# Substitutions in a nanobody designed against an alphaproteobacterial glycosyltransferase

Target glycosyltransferase sequence (possibly a single domain): MRPQQHVVVMARRPEWGRVKTRLAADLGDNAALALYRRLLCSTLRCLARDERWITVIAATPPDAARGREPWTRGLPAIAQVGGGLGERMQAAFDAMPPGPVVMVGSDIPDLRSRHVARAFRALKHHDAVFGPALDGGYWLIGVSEKLRQRPLFSEVCWSTADALNDTLQGLPPWAKVAMVDRLGDIDTSDDLERWRRRASSRR

Starting nanobody (VHH) sequence: EVQLVESGGGQVETGGSLRLSCQASGSIFLIEREAWFRQRPGKEREFVATIFIELGIITYGSSVKGRFTISRDNAKSTVYLQMNSLKPEDTAVYYCYANDEDSGSWGQGTQVTVSS

The site on the target combined helical residues (His125, Leu164, Asn165, Leu168, Gln169), strand residues (Pro132, Val177, Met179) and neighbouring loops. The nanobody's CDR2 covered a largely nonpolar patch around Leu168 and Met179, while CDR3 lay along Lys176. CDR1 reached His126 and Val177, and the framework met Asp162, Gln169 and Pro173. Numbering is sequential along each chain and follows no antibody scheme.

All structures and outcomes described here were predicted by modelling, and none was checked by experiment. Each variant was made from, and compared with, the best design to that point, called the current lead. Substituted residues always belong to the nanobody.

## CDR3 and CDR2 along the target's 176–179 stretch

The first variant had valine in place of Ser103, a CDR3 residue that only grazed the target's Lys176. It underperformed the starting design in silico. Valine made the same marginal contact, so the interface offered no clear explanation.

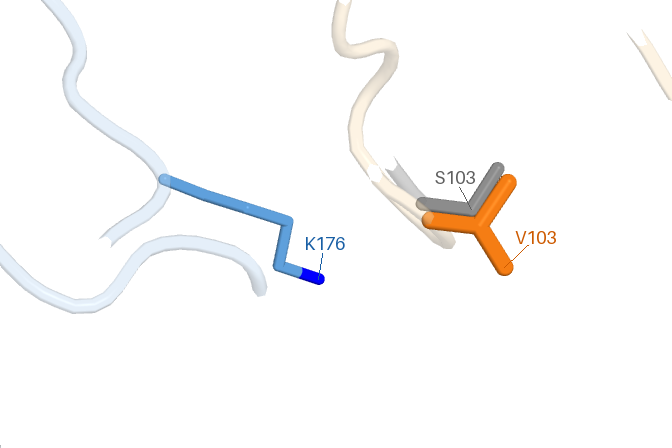
Valine in place of Ser103 near Lys176, with the old side chain in gray, the new one in orange and target residues in blue. Only one of the repeated predictions is pictured each time, with dashes for its possible hydrogen bonds; the text goes by what most predictions agree on, which may be fewer bonds.

The next variant combined leucine in place of Phe52 with tyrosine in place of Ser103. Phe52, in CDR2, had rested against the target's Leu168, Val177, Ala178 and Met179, whereas Ser103 lay at the fringe by Lys176. The pair gave a far poorer predicted binder, for which no reliable binding arrangement emerged. Removing a broad ring from the nonpolar patch was a plausible cause, although the tyrosine could also have contributed.

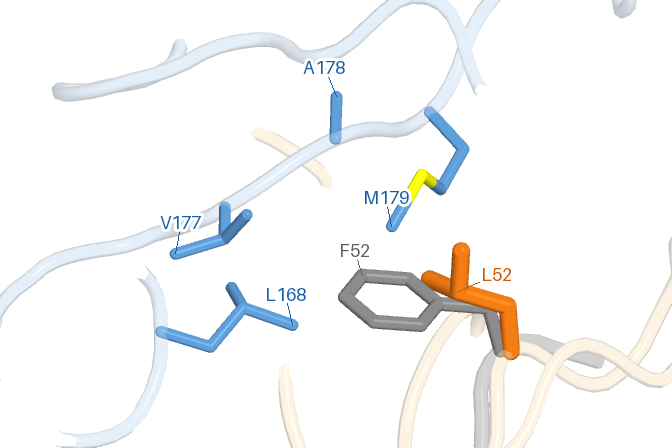
Leucine in place of Phe52, superimposed on the earlier design's pose, with target residues Leu168, Val177, Ala178 and Met179.

Glutamine was then put in place of Asn99, a CDR3 residue lying against the target's Lys176. This variant outperformed the starting design in silico and became the current lead. Gln99 kept that contact and added a hydrogen bond to the backbone of Val177, probably because its extra methylene brought the amide within reach. Elsewhere, the nanobody's Glu32 settled against His126, and Phe52 lost contact with Leu168.

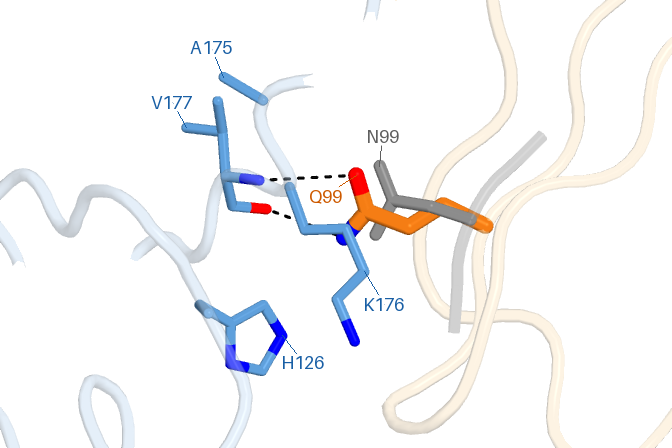
Glutamine in place of Asn99, with target residues His126, Ala175, Lys176 and Val177.

Aspartate in place of Gln99 altered the side chain that now touched Lys176 and bonded to the Val177 backbone. The variant underperformed by a wide margin in silico and could not be placed on the target with confidence. Aspartate is shorter than glutamine, but so was the original asparagine, which suggested an additional cost from placing a charge in the interface or losing a hydrogen-bond donor.

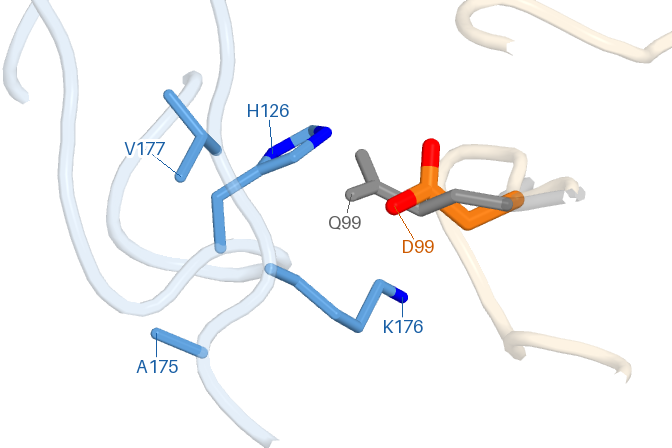
Aspartate in place of Gln99, with target residues His126, Ala175, Lys176 and Val177.

Another variant carried only isoleucine in place of Phe52, whose ring lay over the target's Val177 and Met179 in the current lead. It was a much poorer predicted binder, with no dependable model of the complex. Nonpolar character alone was apparently insufficient, perhaps because a branched aliphatic group could not cover the surface as a flat ring did.

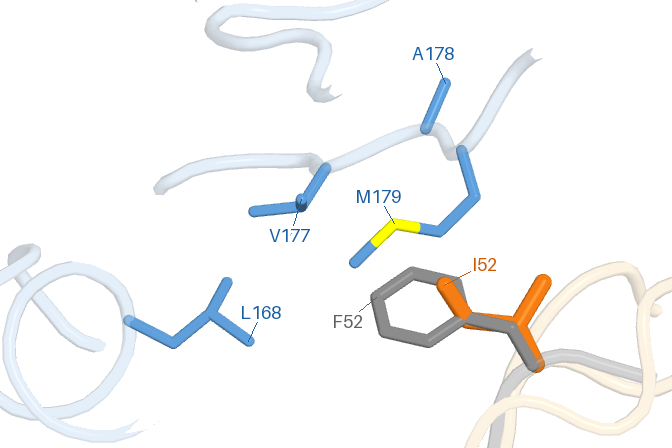
Isoleucine in place of Phe52, superimposed on the earlier design's pose, with target residues Leu168, Val177, Ala178 and Met179.

## CDR2 over the Met179 patch, and the CDR3 loop

Tryptophan in place of Leu55 was tried together with serine in place of Gly104. Leu55, in CDR2, had touched the target's Met179, while Gly104, in CDR3, had no persistent partner. The result was a better predicted binder, and both substitutions were carried forward. Trp55 spread across Met179, Val180 and Asp181 and hydrogen-bonded to the Met179 backbone, whereas Ser104 stayed clear of the target. A backbone hydrogen bond to Lys176 also shifted from the nanobody's Asp102 to Asp100. The large indole seemed the likelier source of the gain, but neither substitution was tested alone.

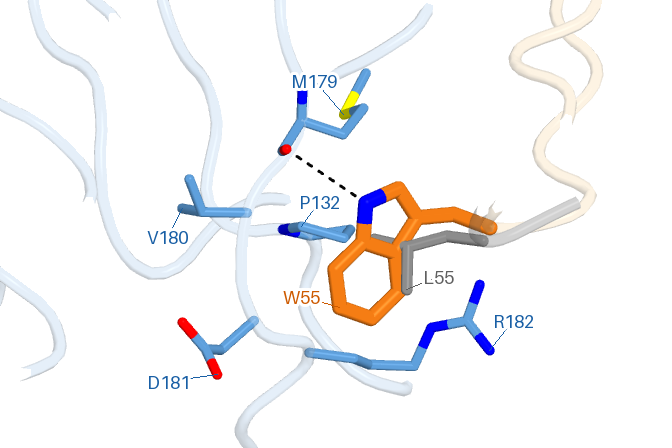
Tryptophan in place of Leu55, with target residues Pro132, Met179, Val180, Asp181 and Arg182.

The following variant had methionine in place of Phe52 and leucine in place of Asp100. In the current lead, Phe52 touched Leu168 again, along with Val177 and Met179, and Asp100 made the backbone hydrogen bond to Lys176. In silico, the combination underperformed. Met52 reached only Ala178 and Met179, and Leu100 merely brushed Lys176. The nanobody's Trp55 gained contact with Pro132 and Tyr60 formed a backbone hydrogen bond with Asn165, but Glu32 and Arg33 lost their packing against His126 and Val177, respectively. Either poorer coverage of the patch or the lost CDR3 bond could have been responsible.

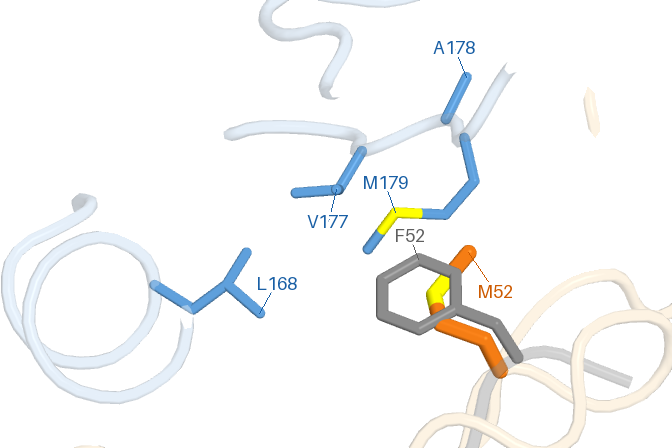
Methionine in place of Phe52, with target residues Leu168, Val177, Ala178 and Met179.

Serine in place of Phe52 exchanged the ring covering Leu168, Val177 and Met179 for a small polar group. Predicted binding was far poorer, and the position of the nanobody was left uncertain. Serine presumably left the nonpolar patch unfilled.

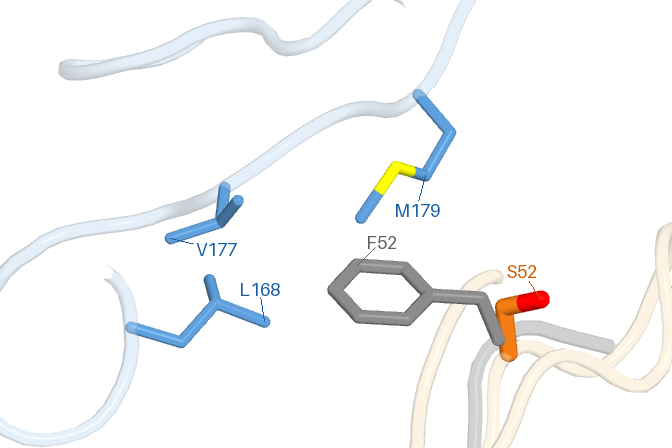
Serine in place of Phe52, superimposed on the earlier design's pose, with target residues Leu168, Val177 and Met179.

Valine was next put in place of Gln99, the CDR3 partner of Lys176 and the Val177 backbone. This variant greatly underperformed the current lead in silico and yielded no trustworthy complex. Valine's short, branched side chain cannot form hydrogen bonds, which probably made it a poor match for polar backbone groups.

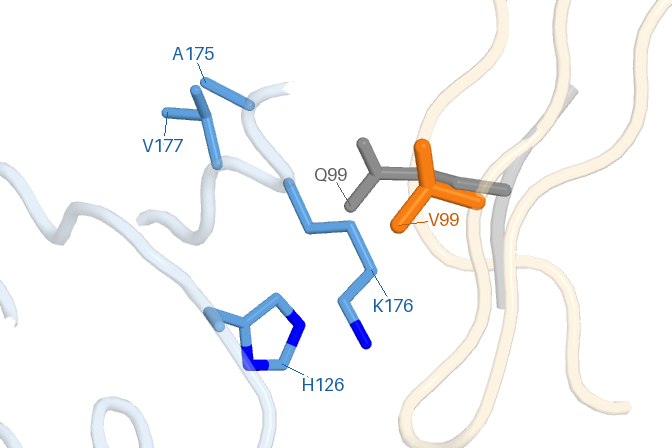
Valine in place of Gln99, with target residues His126, Ala175, Lys176 and Val177.

## The helix face and the Lys176 edge

Proline was introduced in place of Thr59, a CDR2 residue that met Leu164, Asn165 and Leu168 on a target helix. The variant outperformed the current lead in silico and replaced it. Pro59 retained Asn165 and Leu168 but not Leu164, while the nanobody's Trp55 gained contact with Pro132 and a backbone hydrogen bond with Arg182. Proline restricts the backbone and may have held CDR2 in a shape that seated Trp55 more fully.

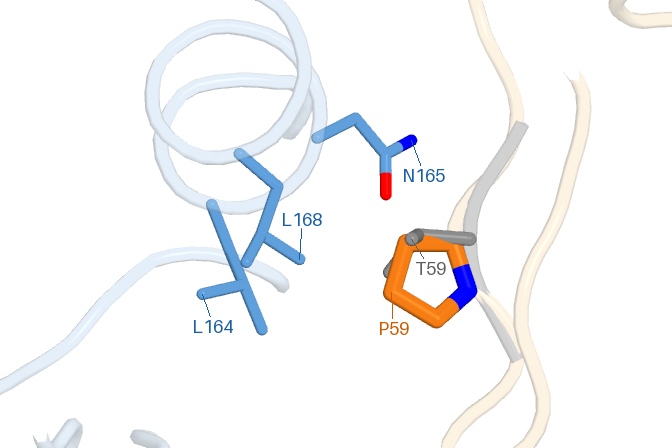
Proline in place of Thr59, with target residues Leu164, Asn165 and Leu168.

Tyrosine in place of Asp100 changed a CDR3 residue joined to the target's Lys176 by a backbone hydrogen bond. A poorer predicted binder resulted. Tyr100 had no lasting contact with the target, and the neighbouring Glu101 lost its contacts with His125 and Lys176, although Asp102 now touched and hydrogen-bonded to His125. As with leucine, a larger, uncharged replacement may have disturbed the loop's alignment along Lys176.

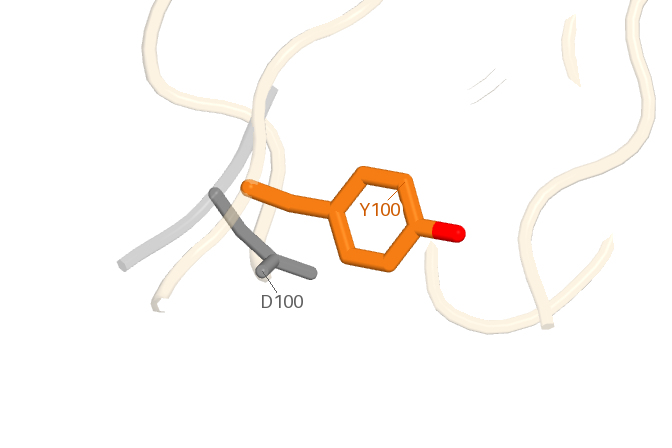
Tyrosine in place of Asp100, with no target residue close enough to be drawn.

Aspartate was tried in place of Ser103, which still only skimmed Lys176. The variant performed about as well as the current lead in silico and was not retained. Asp103 remained peripheral, and its negative charge apparently found no useful pairing with the lysine.

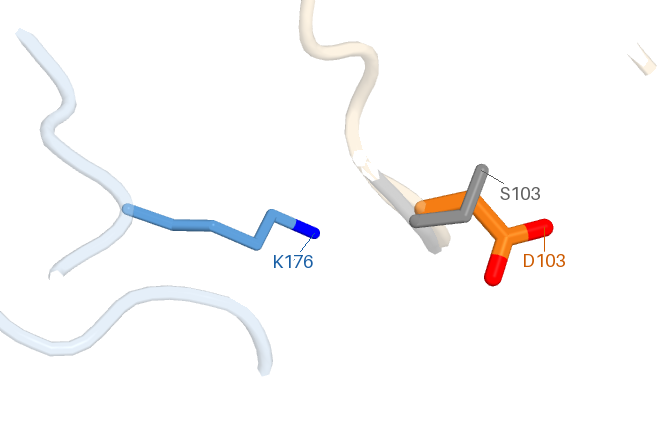
Aspartate in place of Ser103, with target residue Lys176.

Histidine in place of Glu101 altered a CDR3 residue that leaned on the target's His125 and made a backbone hydrogen bond with Lys176. Predicted binding was essentially unchanged, and the lead was kept. His101 preserved both interactions, suggesting that neither depended on a negative charge.

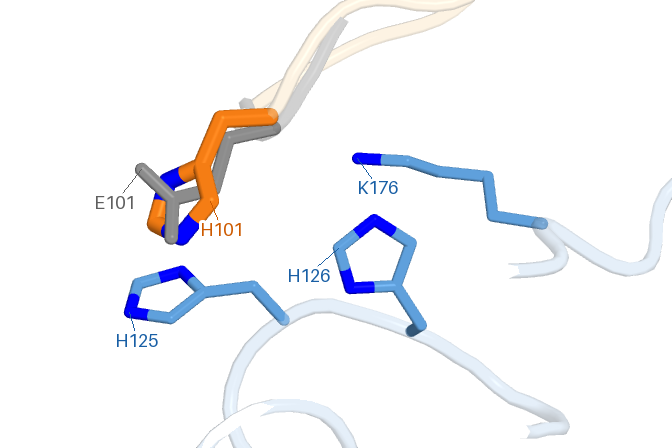
Histidine in place of Glu101, with target residues His125, His126 and Lys176.

A further variant paired leucine in place of Trp55 with glutamate in place of Gln99. Trp55 had contacted the target's Pro132 and residues Met179 through Arg182, and Gln99 had engaged Lys176 and the Val177 backbone. This variant underperformed in silico. Leu55 reached only Pro132 and Met179, whereas Glu99, similar in length to glutamine, kept the contacts at its position. The nanobody's Glu101 gained a hydrogen bond to His125, and Glu32 no longer packed against His126. The smaller footprint at position 55 was a likely cause, but a penalty from the new charge could not be excluded.

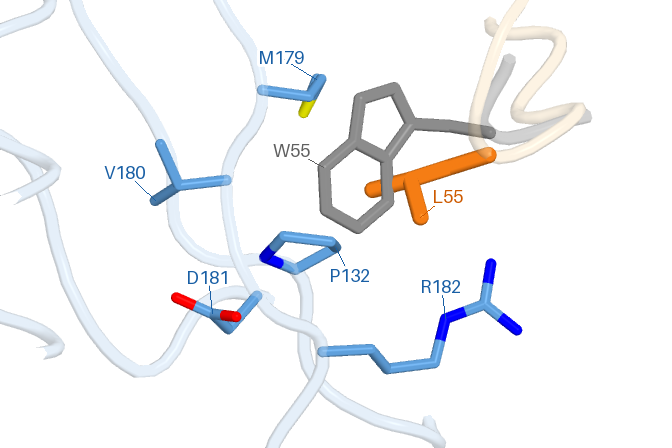
Leucine in place of Trp55, with target residues Pro132, Met179, Val180, Asp181 and Arg182.

Alanine in place of Ser103 removed the hydroxyl from a residue in glancing contact with Lys176. The variant was neither a clearly better nor a clearly poorer predicted binder, and it was not carried forward. Ala103 made the same slight contact, implying that the hydroxyl contributed little.

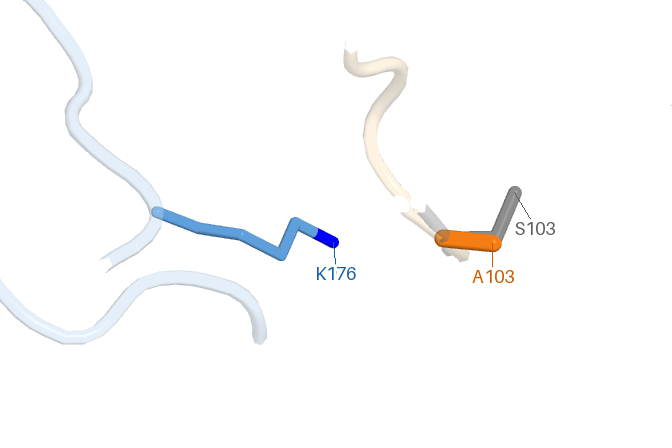
Alanine in place of Ser103, with target residue Lys176.

## The complete interface

The best design overall carried Trp55, Pro59, Gln99 and Ser104. It was a far better predicted binder than the starting nanobody, and its interface was modelled with confidence.

Final nanobody sequence: EVQLVESGGGQVETGGSLRLSCQASGSIFLIEREAWFRQRPGKEREFVATIFIEWGIIPYGSSVKGRFTISRDNAKSTVYLQMNSLKPEDTAVYYCYAQDEDSSSWGQGTQVTVSS

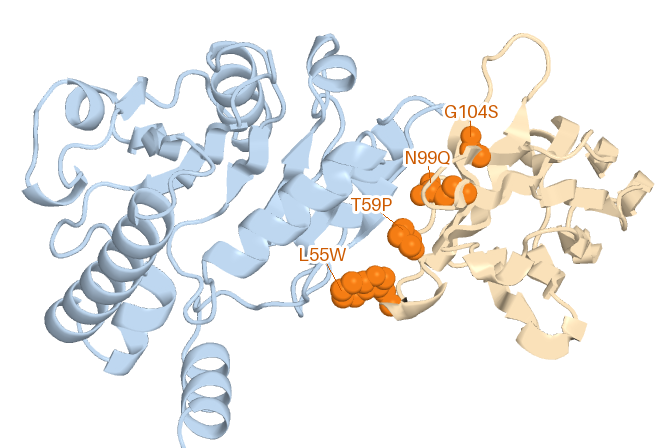
The whole final complex, with the target in pale blue, the nanobody in pale orange and side chains that differ from the start as orange spheres.

The predictions favored broad, nonpolar CDR2 side chains over the target's Leu168, Val177, Met179 and Pro132. Phenylalanine was preferred at nanobody position 52, where every variant with an aliphatic or small polar replacement fared worse. Tryptophan at 55, though never tested in isolation, extended the interface toward Arg182 alongside Ile57, and a rigid proline at 59 suited the helix face.

Along Lys176 and Val177, the models favored polar contacts involving the backbone. Position 99 did best with the long, neutral amide of glutamine and very poorly with aspartate or valine. Aspartate at 100 was preferable to bulky, uncharged residues, while 101 accepted glutamate or histidine. Position 103 tolerated serine, alanine or aspartate, but valine was disfavored.

The remaining contacts were never probed by substitution: the nanobody's Glu32 with His126, Arg33 with Val177, Phe37 and Trp106 with Pro173, Phe47 and Ser62 with Gln169, and the salt bridge from Lys65 to Asp162. Within that setting, the predictions favored keeping aromatic cover over the Met179 patch and avoiding substitutions that pulled CDR3 away from Lys176 and the Val177 backbone.